The target is an anti-sigma factor antagonist from Flammeovirgaceae, possibly a single domain of the protein.

Target sequence: MSKVEVIQCDEGEFHVIKINGEVDAASSLEIDEVLEQVSKLFRNILVDCTGLTYISSAGIGVFTSRIDEWEEKGTSLVFFGMASNVETVFRILGLDQLLSIVTTIDEAKDLINGLQENS

Starting nanobody, numbered sequentially along the chain: QVQLVESGGGSVQAGGSLRLSCAASGTTSGILTLGWFRQAPGKEREGVAALIRRDGRTYYADSVKGRFTVSLDNAKNTVYLQMNSLKPEDTALYYCAALVRVRGSSGRFKWEVYWGQGTQVTVSA

Backbone model:
């Protein structure tokens, strides 16, 4: 059984990716494949981390390698629901300065909607 | 490319102090954050402390606040972790990590995380 489960759904204009379990070197390949596909298809992406229990350096890399792509394409991608251990990894690495990380799905939607109000 | 080399690990009795160093080399101009992680046997790697190179802001895990201090020598591209009032629970392999903006093969910039090989810290009761 895979260490990770990725569930996708649409909520209005938002595409939601839910990551359940542990993201390590092997399971990160599944995340990378999903991110490649959704980055081509969607402009408003929410990453639901409420089931994410662990993320390795390889797992973080599948996100960091795409930051400049998302910025160039105008893709809005927001993480929510991180457990404190996962959030600390992102903060220690300084990724909270490059990625949008909030607590709840409503905050994530508000963040993206706020960006659209100013355009 | 960025290479990170840790040093300063060792054995010390509880209550003691150690200072870890992490020398960064290579294309270091793109480093945004330098930080410290640790991993105890049988446990997952956890964040300990970090320093934002641009402005010197620091972050500490709750378990080390008030006991550990991170600092940077920009001229030497070396980050330090001063560890005071050490406890047996601090026993771990300590890793340096860097968040770096690098130029990819397409000419675009990307963000990568680089890790050192680790230095062992052992705190005996």
């Amino acid at each position: 059984m895979s260490k990770v489960e990725v569930i996708q759904c649409d909520e209005g204009e938002f595409h939601v990716i839910k990551i359940n379990g542990e993201v390590d070197a092997a399971s990160s390949l599944e995340i990378d494949e999903v991110l490649e596909q959704v980055s081509k298809l969607f402009r408003n992406i929410l990453v639901d981390c409420t089931g994410l229990t662990y993320i390795s350096s390889a797992g973080i890399g599948v996100f960091t390698s795409r930051i400049d792509e998302w910025e160039e394409k105008g893709t809005s991608l927001v993480f929510f629901g991180m457990a404190s251990n996962v959030e600390t990894v992102f903060r220690i690495l300084g990724l909270d300065q490059l990625l949008s990380i909030v607590t709840t799905i409503d905050e994530a939607k508000d963040l993206i909607n706020g960006l659209q109000e100013n355009s | 490319q960025v290479q990170l080399v840790e040093s300063g690990g060792g054995s010390v009795q509880a209550g003691g102090s150690l200072r870890l160093s992490c020398a960064a080399s290579g294309t270091t101009s793109g480093i945004l954050t330098l930080g410290w992680f640790r991993q105890a046997p049988g446990k997952e790697r956890e964040g300990v402390a970090a320093l934002i190179r641009r402005d010197g802001r620091t972050y500490y895990a709750d378990s080390v606040k008030g006991r550990f201090t991170v600092s940077l020598d920009n001229a030497k591209n070396t980050v330090y972790l001063q560890m005071n009032s050490l406890k047996p629970e601090d026993t771990a392999l300590y890793y340096c990590a860097a968040l770096v903006r690098v130029r990819g093969s397409s000419g675009r910039f990307k963000w990568e995380v680089y890790w050192g090989q680790g230095t062992q810290v052992t705190v005996s009761a």

Nothing was measured in a laboratory: the structures were computed, and each outcome reflects how a prediction rated the interface.

## Mutant 1: K110->W

The substitution K110->W in the binder's CDR3 ranked lower than the starting design. It traded a flexible positive side chain for a large aromatic one, but neither sequence was placed reliably on the target, so no contacts explain the drop.

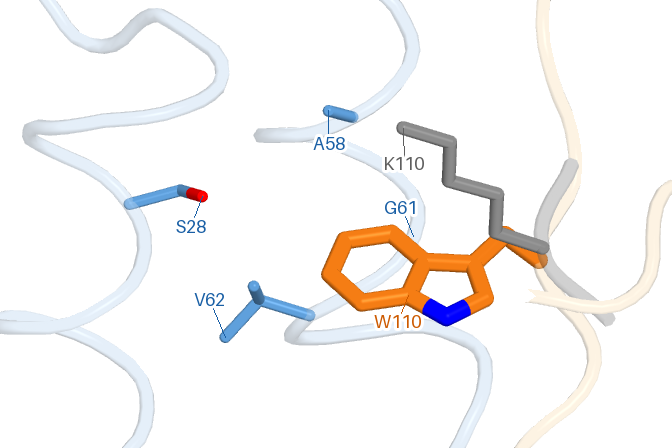
K110->W near target S28, A58, G61 and V62, with the old binder laid onto the new pose, the old side chain gray, the new one orange and target residues blue. The close-ups each come from a single predicted structure, whose polar contacts are dashed; the discussion ignores those that don't recur across predictions.

## Mutant 2: L99->Y and E112->Q

With L99->Y and E112->Q, both in CDR3, the mutant came out behind the start in the prediction. Adding an aromatic ring and removing a negative charge left the binding mode unresolved, and neither could be blamed individually.

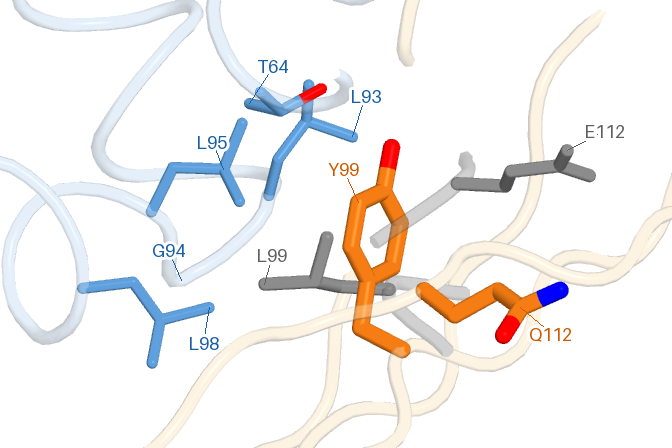
L99->Y and E112->Q with target T64, L93, G94, L95 and L98.

## Mutant 3: L32->V and E112->N

Pairing L32->V in CDR1 with E112->N in CDR3 made binding less likely, by the model. Both side chains became shorter, and one lost its charge. Again there was no dependable pose to interpret, and the start remained the running best.

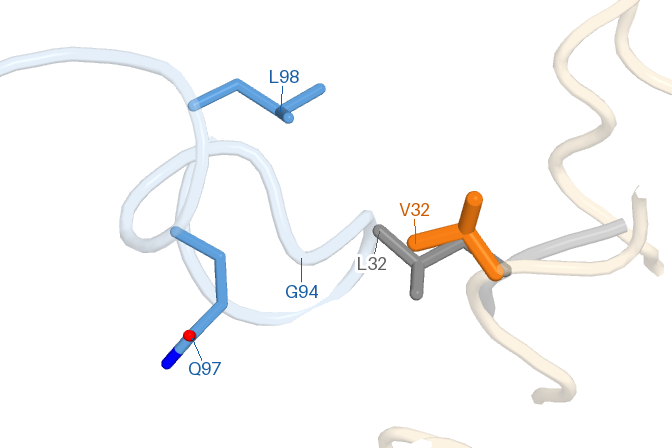
L32->V beside target G94, Q97 and L98.

## Mutant 4: I52->R and F109->W

I52->R in CDR2, together with F109->W in CDR3, ranked far higher. A defined pose emerged, in which binder R52 formed a salt bridge with target D96 and lay against Q97, both in a helix. Arginine offers what isoleucine cannot: a positive tip on a long, flexible stem. Binder W109 only grazed target D68. The contacts pointed toward R52, although this mutant alone could not separate the two. Both were carried forward in the new running best.

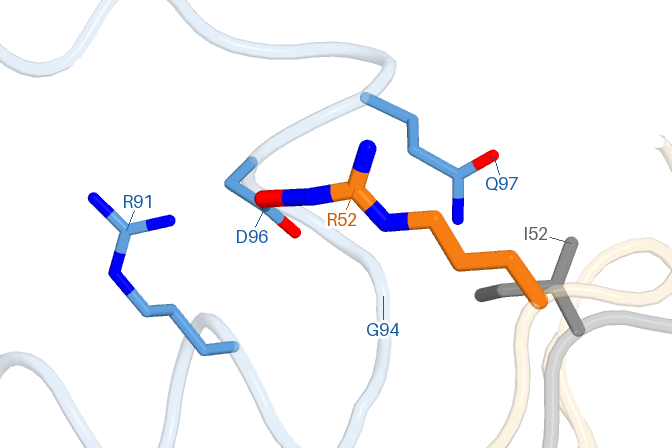
I52->R with target R91, G94, D96 and Q97.

## Mutant 5: Y59->T

Y59->T in CDR2 put the mutant far behind the running best in the prediction. The tyrosine had rested against target R91, and with threonine the complex had no reliable pose. An aromatic ring offers a broad face to an arginine side chain, which the short threonine probably could not replace.

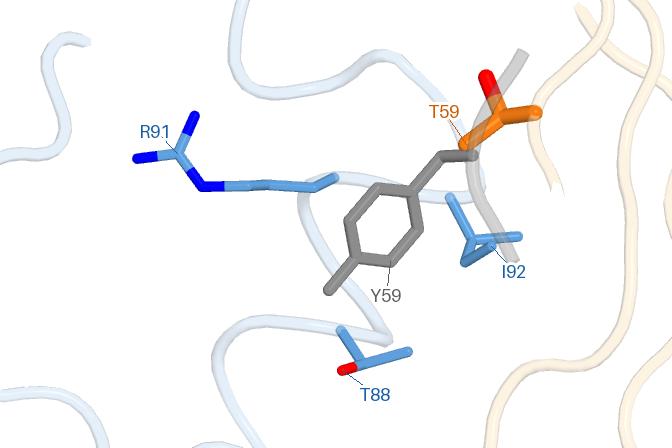
Y59->T near target T88, R91 and I92.

## Mutant 6: L32->F and S106->G

The mutant carrying L32->F in CDR1 and S106->G in CDR3 ranked lower. Binder L32 had packed against target Q97 and L98, whereas phenylalanine reached only Q97. Position 106 had no consistent contact in either form.

Elsewhere, binder T33 lost its contact with target G94 and its hydrogen bond to Q97, and the R52 salt bridge to D96 broke. New hydrogen bonds, from binder T33 and R45 to the backbones of target L93 and I55 and from the binder's W111 backbone to target T64, apparently did not compensate. The bulkier ring may have disturbed the fit, but it was not tested alone.

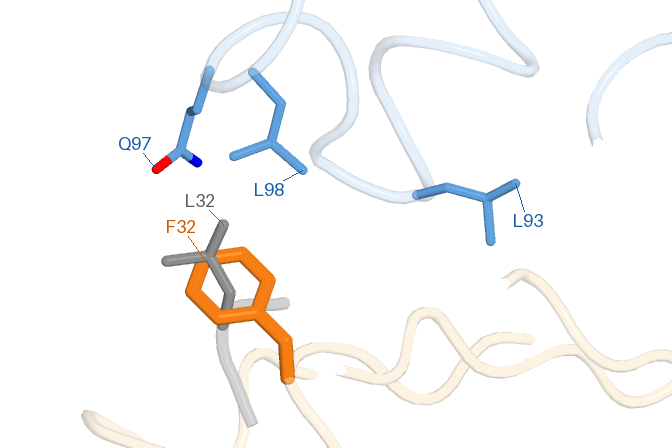
L32->F with target L93, Q97 and L98.

## Mutant 7: R101->Y and W111->T

By the model, R101->Y and W111->T in CDR3 left the binder far less likely to bind. R101 had formed a salt bridge with target D68, and W111 had covered the hydrophobic target residues I67 and L98. The pair removed both the charge and the large ring, and the pose became uncertain. Either loss could have been responsible.

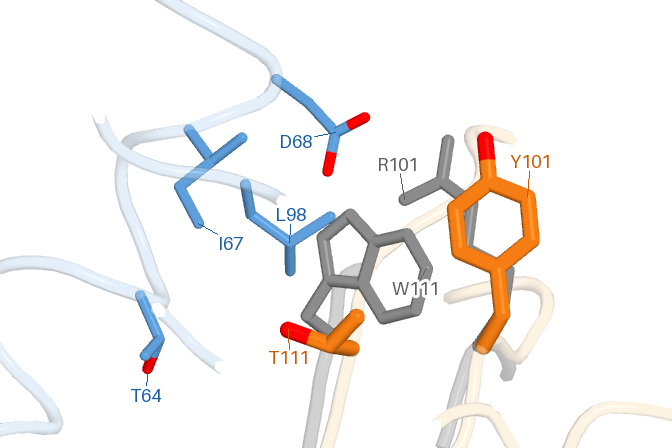
W111->T and R101->Y laid onto the earlier design's pose, with target T64, I67, D68 and L98.

## Mutant 8: L99->Q and R101->Y

Combining L99->Q with R101->Y, both in CDR3, ranked far lower. Binder L99 had nestled among target L93, G94, L95 and L98, a largely nonpolar patch that would be expected to suit a polar amide poorly. Tyrosine also could not supply the charge that had paired with target D68. No trustworthy pose remained, and the two effects could not be separated.

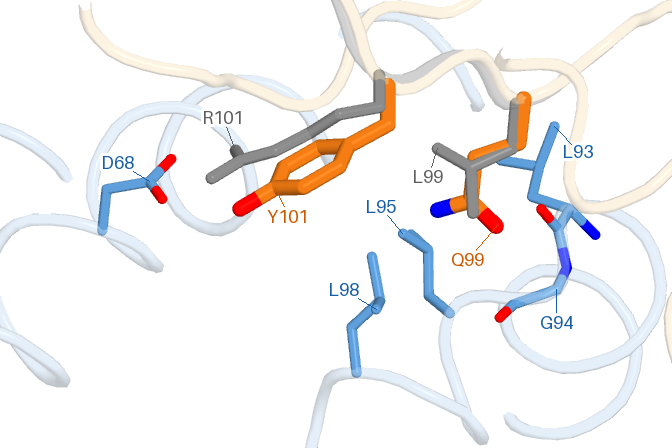
L99->Q and R101->Y laid onto the earlier design's pose, with target D68, L93, G94, L95 and L98.

## Mutant 9: R52->I

The CDR2 reversion R52->I came out far behind in the prediction. Arginine had paired with target D96 and packed against Q97, and without it the model could not settle on a pose. Because binder W109 was still present, this isolated the value of R52 and showed that the tryptophan was not enough by itself.

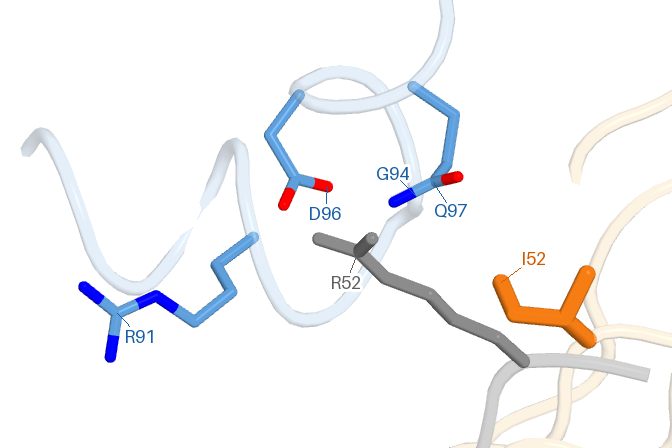
R52->I near target R91, G94, D96 and Q97.

## Mutant 10: R52->I and W109->L

R52->I in CDR2, this time with W109->L in CDR3, ranked lower than the running best. A pose survived, but binder I52 merely brushed target G94 and Q97, with no salt bridge to D96. L109 grazed target D68 much as the tryptophan had.

Binder R57 gained a hydrogen bond to target Q97 while T33 lost its own, and binder L99 and W115 came away from target L98 and L93, respectively. The decline again fitted a preference for arginine at 52. The contacts did not explain why it was milder with leucine at 109.

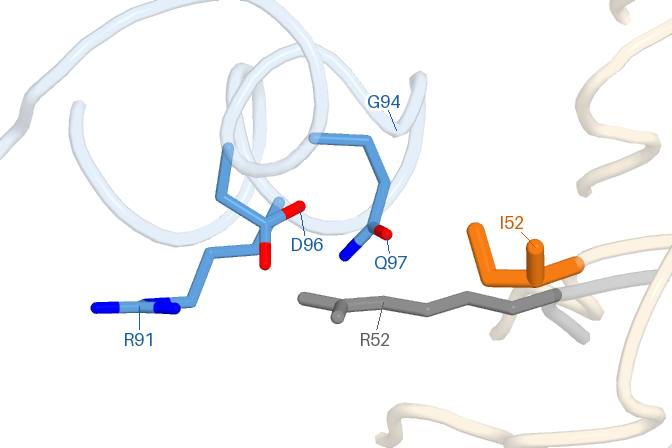
R52->I, in the mutant also carrying W109->L, with target R91, G94, D96 and Q97.

## Mutant 11: Y59->E and W111->R

Y59->E in CDR2 and W111->R in CDR3 together made the binder much less likely to bind, by the model. Y59 had packed against target R91, and W111 against I67 and L98. Opposite charges were available in target R91 and D68, yet no credible pose formed. Charge apparently did not make up for the lost aromatic surfaces, though each substitution's share was unknown.

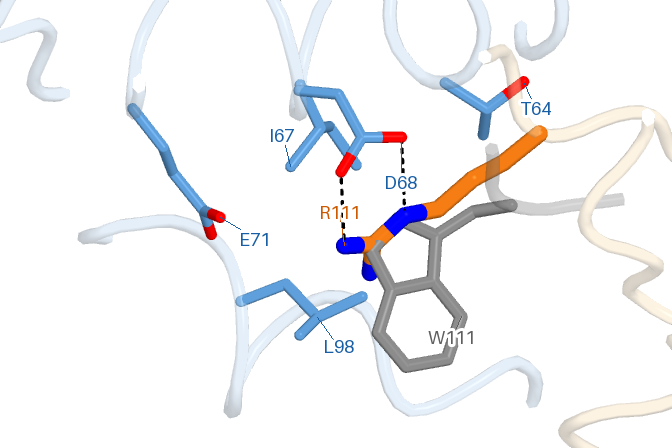
W111->R with target T64, I67, D68, E71 and L98.

## Mutant 12: T33->R

With T33->R in CDR1, the mutant ranked far lower. The threonine had fitted against target L93 and G94 while hydrogen bonding to Q97, and its replacement left the pose unresolved. G94, a loop residue with no side chain, lets a partner approach the backbone closely, so a long, charged arginine probably lacked room.

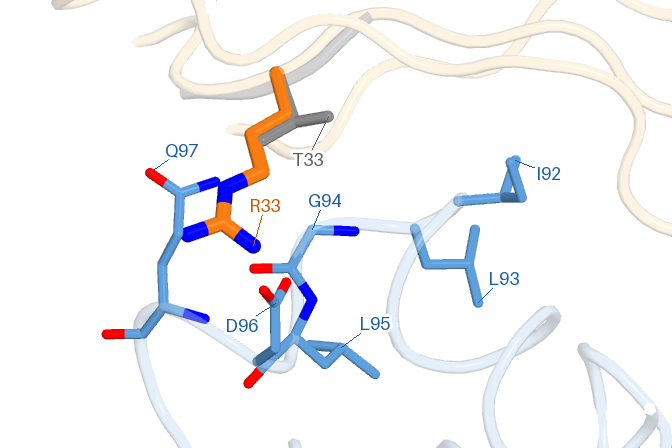
T33->R laid onto the earlier design's pose, with target I92, L93, G94, L95, D96 and Q97.

## Mutant 13: A50->F and R54->N

The prediction placed A50->F with R54->N, both in CDR2, far behind. The methyl group of binder A50 had touched target I92, while R54 had no regular partner. The mutant had no dependable pose. Crowding by the phenyl ring seemed the likelier cause, but a contribution from R54->N could not be excluded.

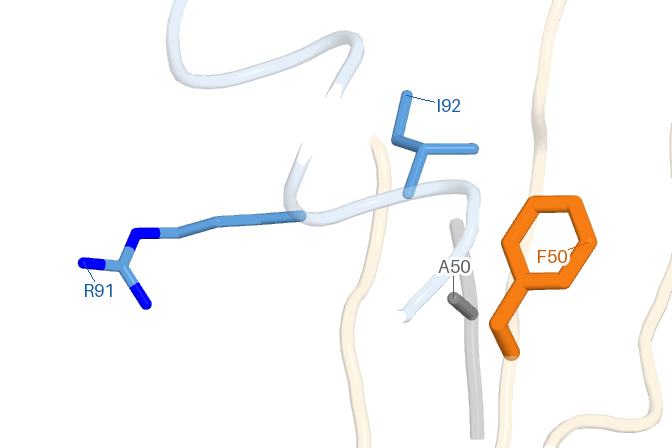
A50->F beside target R91 and I92.

## Mutant 14: L99->T

On its own, L99->T in CDR3 ranked lower. Leucine's packing against target L93, G94, L95 and L98 gave way to a hydrogen bond with the L93 backbone, and the pose shifted. Binder T33 lost contact with target L93, and the R101 salt bridge to D68 disappeared. Binder E44 left target Y54 and hydrogen bonded to S56 and the A25 backbone, close to the like-charged D24. The patch seemed to favor leucine's nonpolar shape over a smaller, polar side chain.

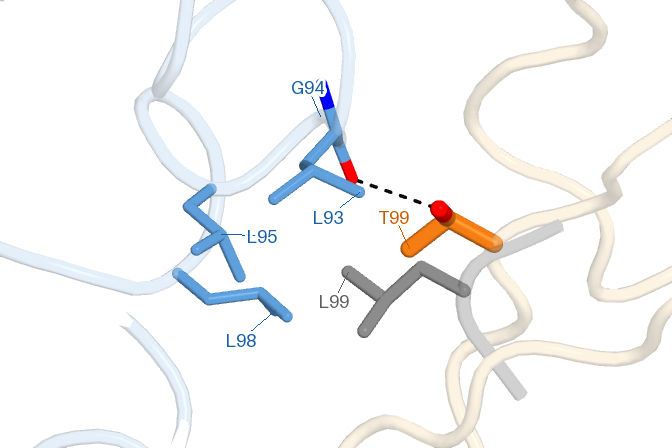
L99->T with target L93, G94, L95 and L98.

## Mutant 15: S106->G and V113->I

With S106->G and V113->I in CDR3, the mutant came out ahead in the prediction. Position 106 still made no consistent contact, and I113 packed against target L93 as valine had, while binder L99 lost its contact with target L98. Isoleucine's extra carbon may have filled the space better, or glycine may have eased the loop's shape, but the contacts did not settle it. Both substitutions joined the running best.

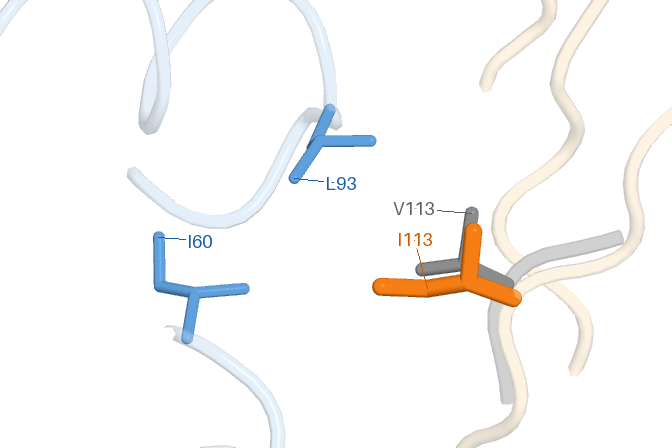
V113->I with target I60 and L93.

## Mutant 16: L99->E and R101->K

L99->E and R101->K in CDR3 ranked far lower than the new running best. Binder L99 had contacted target L93, G94 and L95, and R101 had paired with D68. The mutant could not be placed reliably. Lysine kept the positive charge, so forcing a glutamate onto the nonpolar patch was the more plausible cause, although lysine's shorter reach could also have mattered.

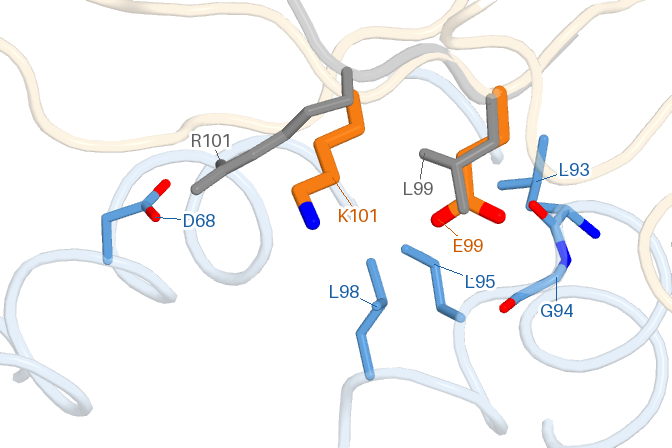
L99->E and R101->K laid onto the earlier design's pose, with target D68, L93, G94, L95 and L98.

## Mutant 17: R57->S

R57->S in CDR2 made the binder more likely to bind, by the model. Neither side chain at this binder position held a steady contact with the target. The only new feature was binder E44 approaching target E22, a pairing of like charges that would not be expected to help. The contacts therefore left the gain unexplained. The serine was carried forward.

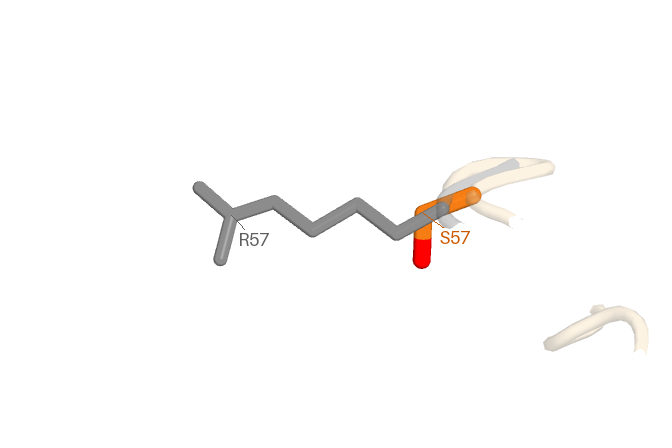
R57->S, with no target residue close enough to be drawn.

## Mutant 18: L32->Y

The CDR1 substitution L32->Y fell far behind in the prediction. Leucine had packed against target Q97 and L98, but tyrosine kept no steady contact. Binder T33 also lost its hydrogen bond to target Q97, and W115 lost contact with target L93. Together with the phenylalanine mutant, this suggested that an aromatic ring fitted poorly here and unsettled its neighbor T33.

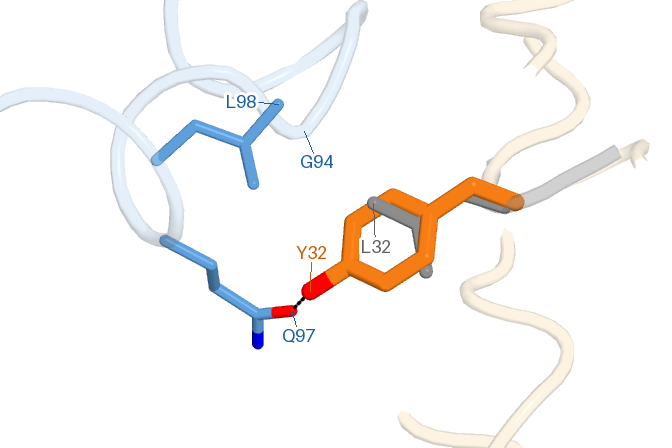
L32->Y near target G94, Q97 and L98.

## The final design

Mutant 17 was the best overall, carrying I52->R, R57->S, S106->G, F109->W and V113->I. It ranked far higher than the start, with moderate confidence in its predicted interface.

Final sequence: QVQLVESGGGSVQAGGSLRLSCAASGTTSGILTLGWFRQAPGKEREGVAALRRRDGSTYYADSVKGRFTVSLDNAKNTVYLQMNSLKPEDTALYYCAALVRVRGSGGRWKWEIYWGQGTQVTVSA

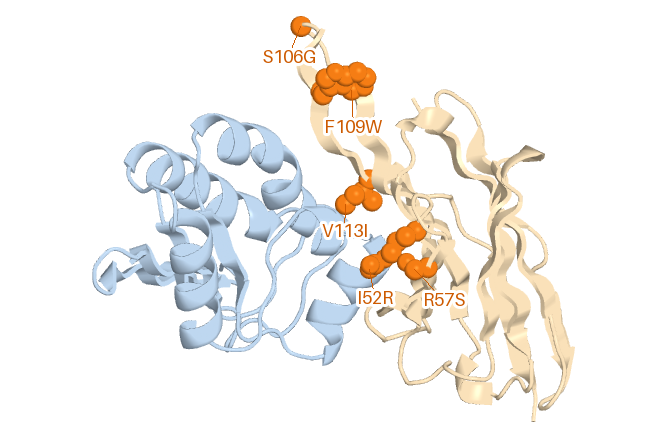
The whole final complex, with the target pale blue, the binder pale orange and side chains that differ from the start as orange spheres.

## What this target wants

The predictions favored hydrophobic packing on the mostly helical target stretch from T88 to L98. Binder L99 covered target L93, G94, L95 and L98, with L32 against Q97 and L98, and the small, polar T33 fitted beside G94 and bonded to Q97. Binder I113 and the framework aromatics F37 and W115 converged on target L93, while the small A50 met I92. Large rings completed the packing, with binder Y59 on target T88, R91 and I92, and W111 on I67 and L98.

The favored design also paired arginines with two target aspartates. Binder R52, the best-supported substitution, met D96 and hydrogen bonded to the R91 backbone. Binder R101 met D68, although it was never changed alone.

The predictions argued against isoleucine at binder position 52, aromatics at 32, arginine at 33, threonine at 59 and polar replacements for L99. Bulk at 50 and replacement of R101 or W111 also looked unfavorable, but that evidence came only from paired substitutions.